# Mutating an antibody Fv against HPr

The target is the phosphocarrier protein HPr from Coriobacteriaceae, a small protein of the bacterial sugar phosphotransferase system. The binder is an antibody Fv.

Target sequence: MKSFAHTITDPVGLHARPAADLARFAASCASDVHVRKRGADKEVDAKSMLAIMSLGVRTHDAVEFSIEGETEADDAPALRAFCERTF

Starting binder: VH: QVQLQQSGPGLVKPSQTLSLTCGISGDSITNTDYEWNWLRQSPSRGLEWLGRTYFDSSWSNDYAVSMKSRITINPDTSRNQFSLQLNSVTPEDTAVYYCARIPSLRRRRTPKSSSVWGRGTLVTVSS VL: QSVLTQPPSASGTPGQRVTISCSGSSSNFELMKINWYQQVPGKPPKLLIYYNKKRPSGVSDRFSGSKSGTSASLAISGLQSEDEADYYCEAYDFRINEIVFGGGTKLTVL

The site spans target helix residues R24, F25, A27 and S28, the following stretch from C29 to D32, loop residues D45, K47, E70 and T71, and helical positions between D74 and T86. Binder residues are labelled VH or VL and numbered sequentially along each chain; unlabelled residues belong to the target.

Every structure and every effect on binding here comes from computation, not experiment. Each candidate is made from, and compared with, the best design so far, called the incumbent.

## VH L105->R + VH R106->M + VL Y51->M

VH L105 rests against S28 and A30 and hydrogen-bonds to K47 through its backbone, while VH R106 grazes A27 and K47. VL Y51 lies against A30 and T71 and hydrogen-bonds to D75 and the A30 backbone.

These mutations are expected to lower affinity sharply, and are dropped. The candidate cannot be placed reliably on the target, so no single mutation can be blamed.

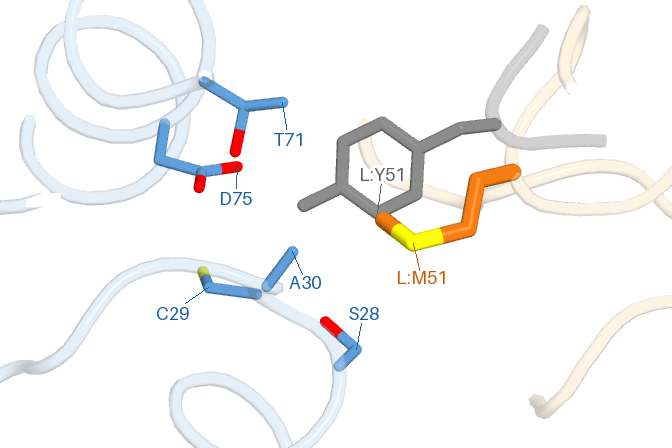
VL Y51->M near S28, A30, T71 and D75, with the old side chain gray, the new one orange and target residues blue. These views use one predicted model apiece and draw its polar contacts as dashes; only those that persist from model to model count as bonds in the text.

## VL L31->P + VL Y51->F + VL Y92->H

VL L31 sits against F25 and F82, VL Y51 links A30 to D75, and VL Y92 touches S28.

Predicted binding deteriorates greatly, and the incumbent stays. The modelled complex is too uncertain to interpret, although proline could distort CDR-L1 and phenylalanine lacks tyrosine's hydroxyl.

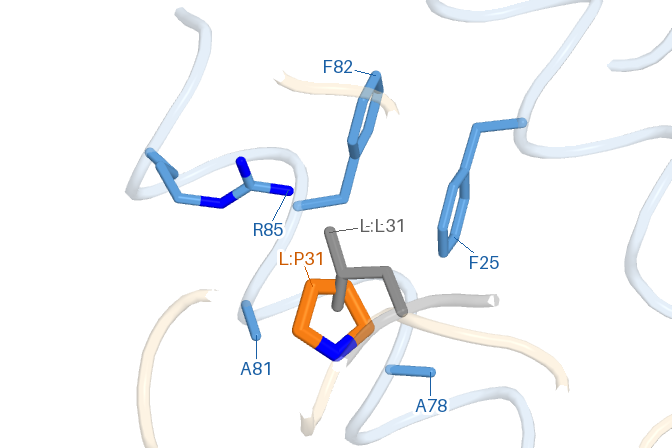
VL L31->P near F25, A78, F82 and R85.

## VL L31->R + VL K33->Y

VL L31 covers F25 and F82, and VL K33 hydrogen-bonds to S28.

This candidate's modelled bond with the target is weaker, so it is set aside. The binder shifts: VL R31 meets F25 and S28, and VL Y33 reaches A30, T71 and D75. VL Y51 loses its hydrogen bonds and VL E30 its salt bridge to R85. The new contacts apparently do not repay those displaced.

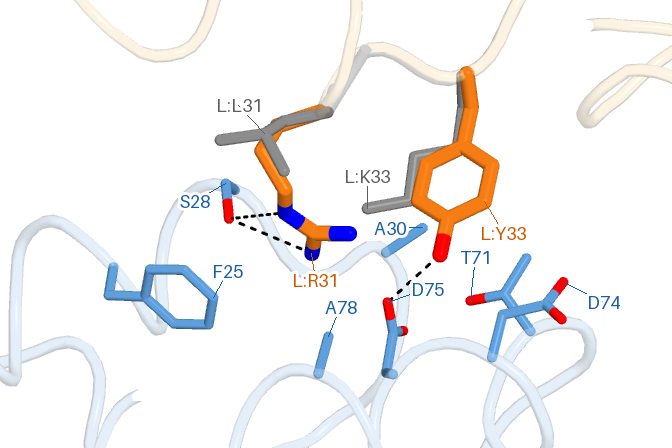
VL L31->R + VL K33->Y near F25, S28, A30 and D75, with the old binder overlaid on the new pose.

## VL N28->Y

VL N28, in CDR-L1, has no lasting contact with the target.

As a result of the mutation, predicted affinity increases, and this candidate becomes the incumbent. The tyrosine lies against F82 and R85 and hydrogen-bonds to T86, and VH R109 gains contact with E68. A large ring with a polar tip probably suits this spot because it can both cover nonpolar surface and reach a hydroxyl.

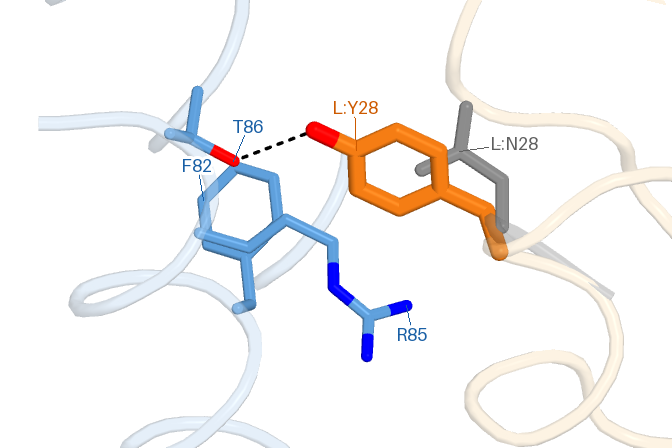
VL N28->Y near F82, R85 and T86.

## VH R109->D

In the incumbent, VH R109 of CDR-H3 forms salt bridges with D32 and E68 and a backbone hydrogen bond with E70.

With aspartate here, contact with the target should weaken greatly, and the mutation is rejected. VH D109 has no stable partner, and VH P111 leaves A30 and T71. The likely cause is a negative charge facing an acidic patch.

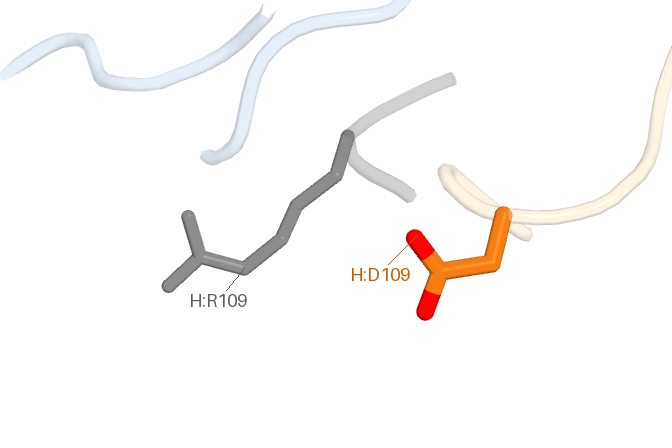
VH R109->D, with the old binder overlaid on the new pose.

## VH L105->P + VL Y92->T

VH L105 now touches A27, and VL Y92 rests on S28.

Carrying both mutations, the binder is predicted to bind far worse, and neither is kept. Proline still touches A27, but threonine falls away from S28, and VH R109 loses its bridge to D32 and its contact with E68. A stiffened CDR-H3, the missing ring, or both could be responsible.

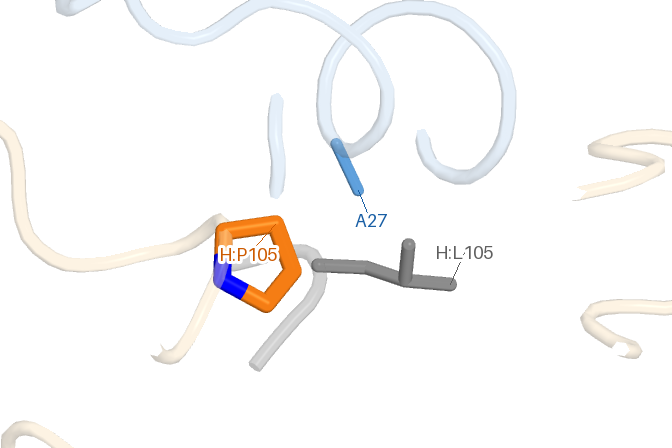
VH L105->P beside A27.

## VH R107->N

VH R107, in CDR-H3, makes no persistent target contact.

The mutation is expected to lower affinity and is discarded. Asparagine finds no partner either, so local contacts do not explain the result. VH R109 loses contact with D32 and E68, which hints at an indirect effect through loop shape or charge.

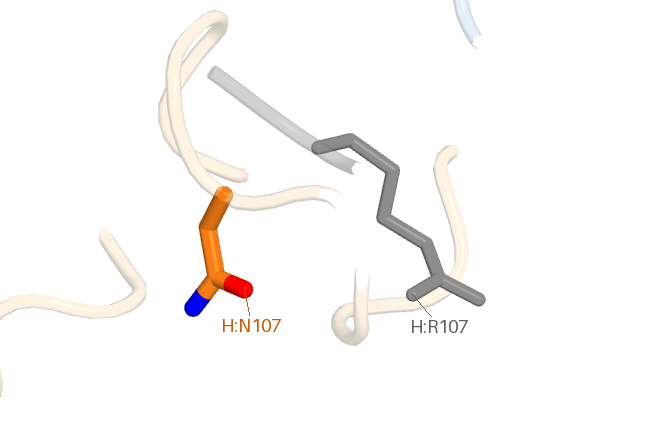
Close-up of VH R107->N.

## VH R109->K + VL K54->P

VH R109 engages D32, E68 and E70, while VL K54 forms a salt bridge with E70.

Computed binding deteriorates, leaving the incumbent in place. Lysine keeps the bridge to D32 but lets go of E68 and E70, and proline contacts nothing steadily. Each mutation removes a charge pair, so either may contribute.

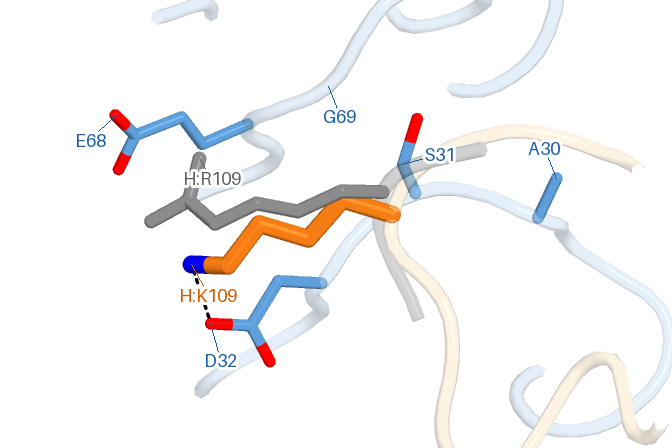
VH R109->K near A30, D32 and E68.

## VH P111->F + VL L31->I + VL Y51->F

VH P111 and VL Y51 both lie against A30 and T71, with the tyrosine also making its hydrogen bonds. VL L31 touches F25, A81 and F82.

The predicted bond is much weaker in this candidate, which is dropped. No dependable binding geometry emerges, and the effects of the three mutations cannot be separated.

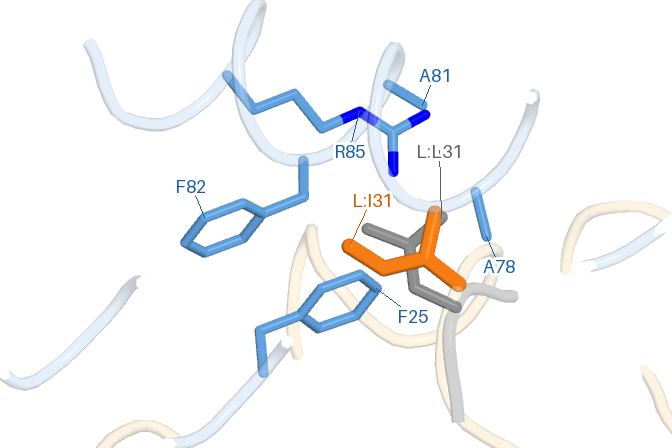
VL L31->I near F25, A81 and F82.

## VL E30->Q + VL Y51->K + VL F94->V

VL E30 pairs with R85, VL Y51 bonds to A30 and D75, and VL F94 nestles against R24, F25 and F82.

As a result of these mutations, expected affinity decreases steeply, and the incumbent stands. The complex is again too uncertain to read. Removing a charge and two rings together may simply take away too much.

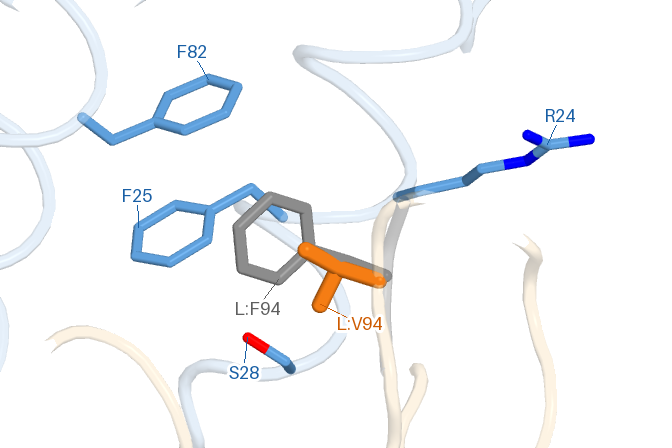
VL F94->V near R24, F25 and F82, with the candidate overlaid on the earlier design's pose.

## VL Y51->W

VL Y51, in CDR-L2, combines contact at A30 and T71 with hydrogen bonds to D75 and the A30 backbone.

With tryptophan in its place, contact with the target should weaken greatly, so tyrosine stays. The larger ring still meets A30 and T71 but makes neither hydrogen bond. VL K33 gains a salt bridge to D75, while VH R109 loses its bridge to E68. Aromatic bulk alone seems insufficient here.

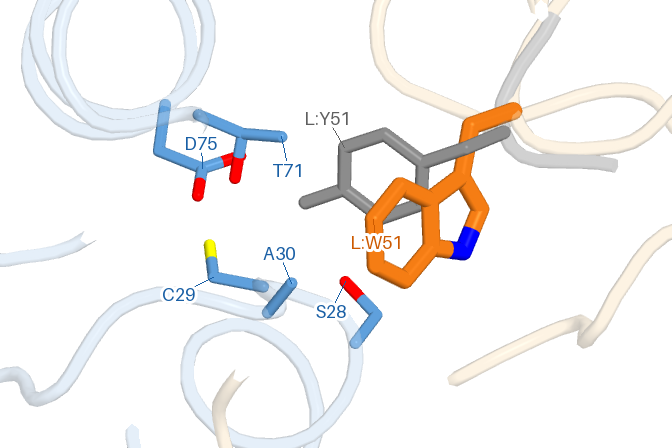
VL Y51->W near A30, T71 and D75.

## VH T110->L + VL R95->I

VH T110 only brushes A30 and E70, and VL R95 only brushes R24.

Carrying this pair, the binder is predicted to bind better and becomes the incumbent. Leucine settles against A30, E70 and T71, while isoleucine stays marginal at R24. The gain comes despite VH R109 giving up D32 and E68. Leucine's fuller fit is a plausible cause, but removing a positive charge near R24 could also help, and neither mutation is tested alone.

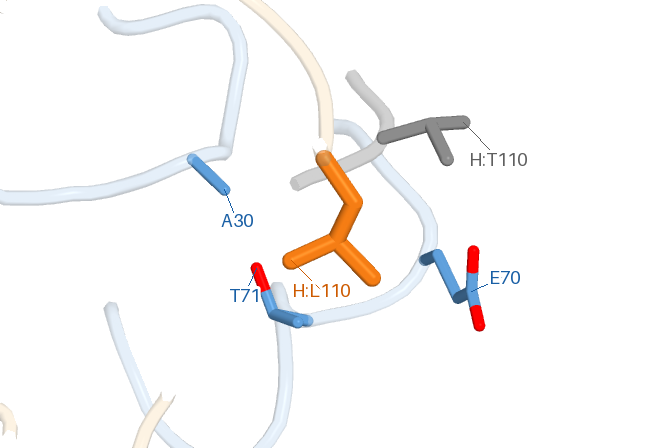
VH T110->L near A30, E70 and T71.

## VH R109->S

In the new incumbent, VH R109 contributes only a backbone-to-backbone hydrogen bond with A30.

The mutation is expected to leave affinity about intact, and the incumbent is retained. Serine makes the same bond, which probably explains the tolerance. Elsewhere, VL I95 gains a backbone hydrogen bond to R24 and VL K54 loses its bridge to E70. A side chain's value evidently depends on the design around it.

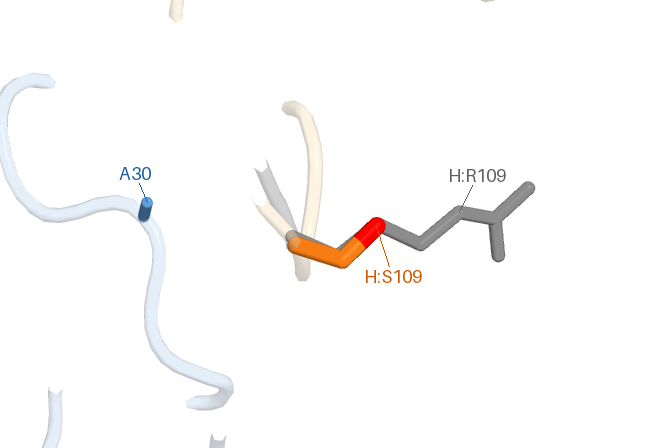
VH R109->S beside A30.

## VL F94->L

VL F94, in CDR-L3, lies against R24, F25 and F82 and hydrogen-bonds to R24 through its backbone.

Modelled binding deteriorates, so phenylalanine stays. Leucine holds only F25, and CDR-H3 contacts rearrange, with VH R108 losing a salt bridge to D32. The broad ring seems necessary to span this patch.

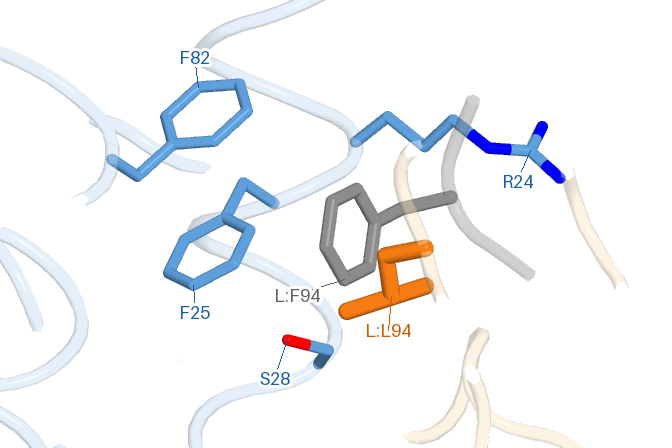
VL F94->L near R24, F25 and F82.

## VH R108->L + VH R109->E

VH R108 forms salt bridges with D32 and D45, and VH R109 bonds to the A30 backbone.

This candidate's predicted bond is weaker, and it is not kept. Neither new residue holds a steady contact. The lost salt bridges and an added acid near an acidic surface are both plausible causes.

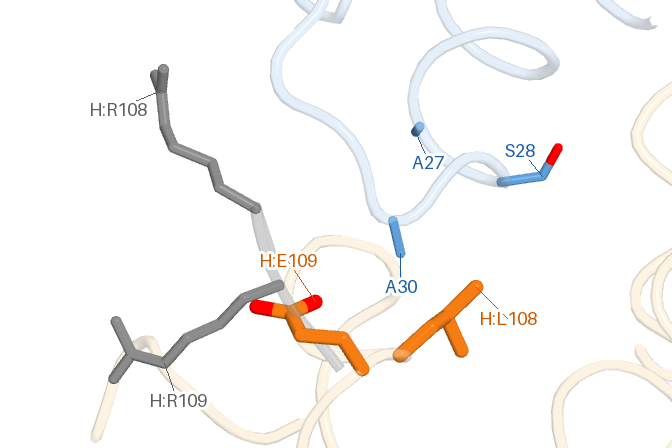
VH R108->L + VH R109->E near A27, S28 and A30, with the old binder overlaid on the new pose.

## VL Y51->F

VL Y51 now touches C29, A30 and T71, and still hydrogen-bonds to D75 and the A30 backbone.

As a result of this mutation alone, computed affinity decreases sharply, and it is rejected. Phenylalanine remains against A30 and T71, but both hydrogen bonds vanish. Because the residues differ only by a hydroxyl, that group appears crucial. Its loss may also have hurt the earlier candidates that replaced VL Y51.

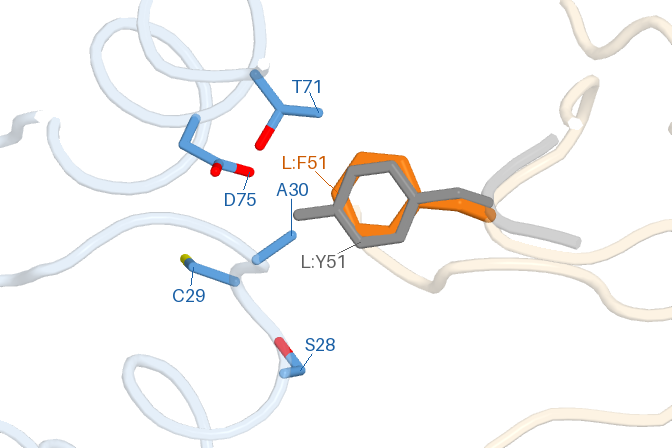
VL Y51->F near C29, A30, T71 and D75.

## VH Y34->F + VH S57->G + VH R106->G

VH Y34 in CDR-H1 and VH S57 in CDR-H2 make no sustained target contact, and VH R106 just skims K47.

When these mutations are applied, contact with the target should strengthen, and the candidate becomes the incumbent. VH G106 forms a backbone-to-backbone hydrogen bond with A27, while the other two positions remain out of contact. Glycine's flexibility may let CDR-H3 approach more closely, though its share of the gain is not isolated.

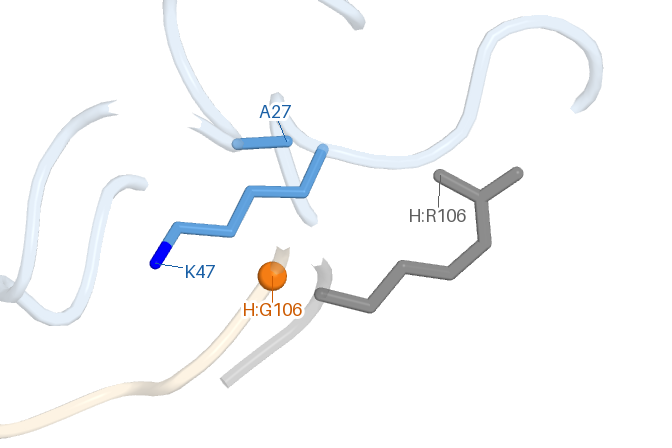
VH R106->G near A27 and K47.

## The resulting design

That candidate is the best overall. It carries VH Y34->F + VH S57->G + VH R106->G + VH T110->L + VL N28->Y + VL R95->I. It is predicted to bind far better than the starting Fv, and its interface is modelled with confidence.

Final binder: VH: QVQLQQSGPGLVKPSQTLSLTCGISGDSITNTDFEWNWLRQSPSRGLEWLGRTYFDGSWSNDYAVSMKSRITINPDTSRNQFSLQLNSVTPEDTAVYYCARIPSLGRRRLPKSSSVWGRGTLVTVSS VL: QSVLTQPPSASGTPGQRVTISCSGSSSYFELMKINWYQQVPGKPPKLLIYYNKKRPSGVSDRFSGSKSGTSASLAISGLQSEDEADYYCEAYDFIINEIVFGGGTKLTVL

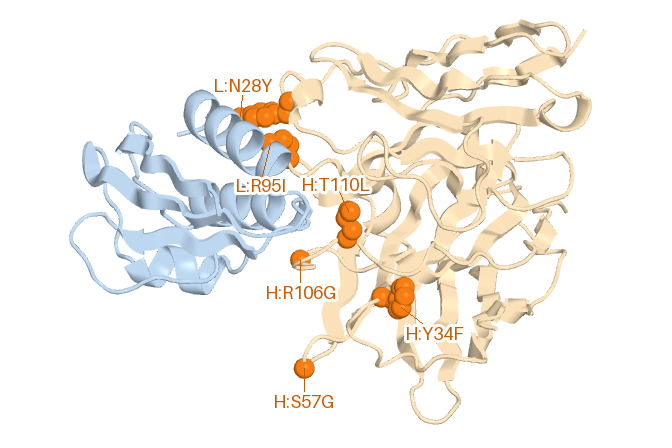
The whole final complex, with the target pale blue, the binder pale orange and side chains that differ from the start as orange spheres.

## What this target wants

The predictions most clearly favor tyrosine at VL 51, with its ring against A30 and T71 and its hydroxyl available to D75 and the A30 backbone. Around F25 and F82 they favor aromatic cover from VL F94 and VL Y28, the latter also reaching T86. VL L31, VL E30, VL K33 and VL Y92 persist at F25, R85 and S28, although they are only ever mutated in combination.

In CDR-H3, the favored arrangement has arginine at VH 108 facing D32 and D45, leucine at VH 110 against A30, E70 and T71, and glycine at VH 106 beside A27. Each is supported only by combined mutations. Arginine is also preferred to asparagine at VH 107, whereas VH 109 accepts serine once only its backbone is engaged.

The predictions argue against replacing VL Y51, even with another aromatic residue, against shrinking VL F94, and against placing an acid at VH 109. Prolines at VH 105, VL 31 and VL 54 appear only in candidates with weaker predicted binding, though always alongside other mutations.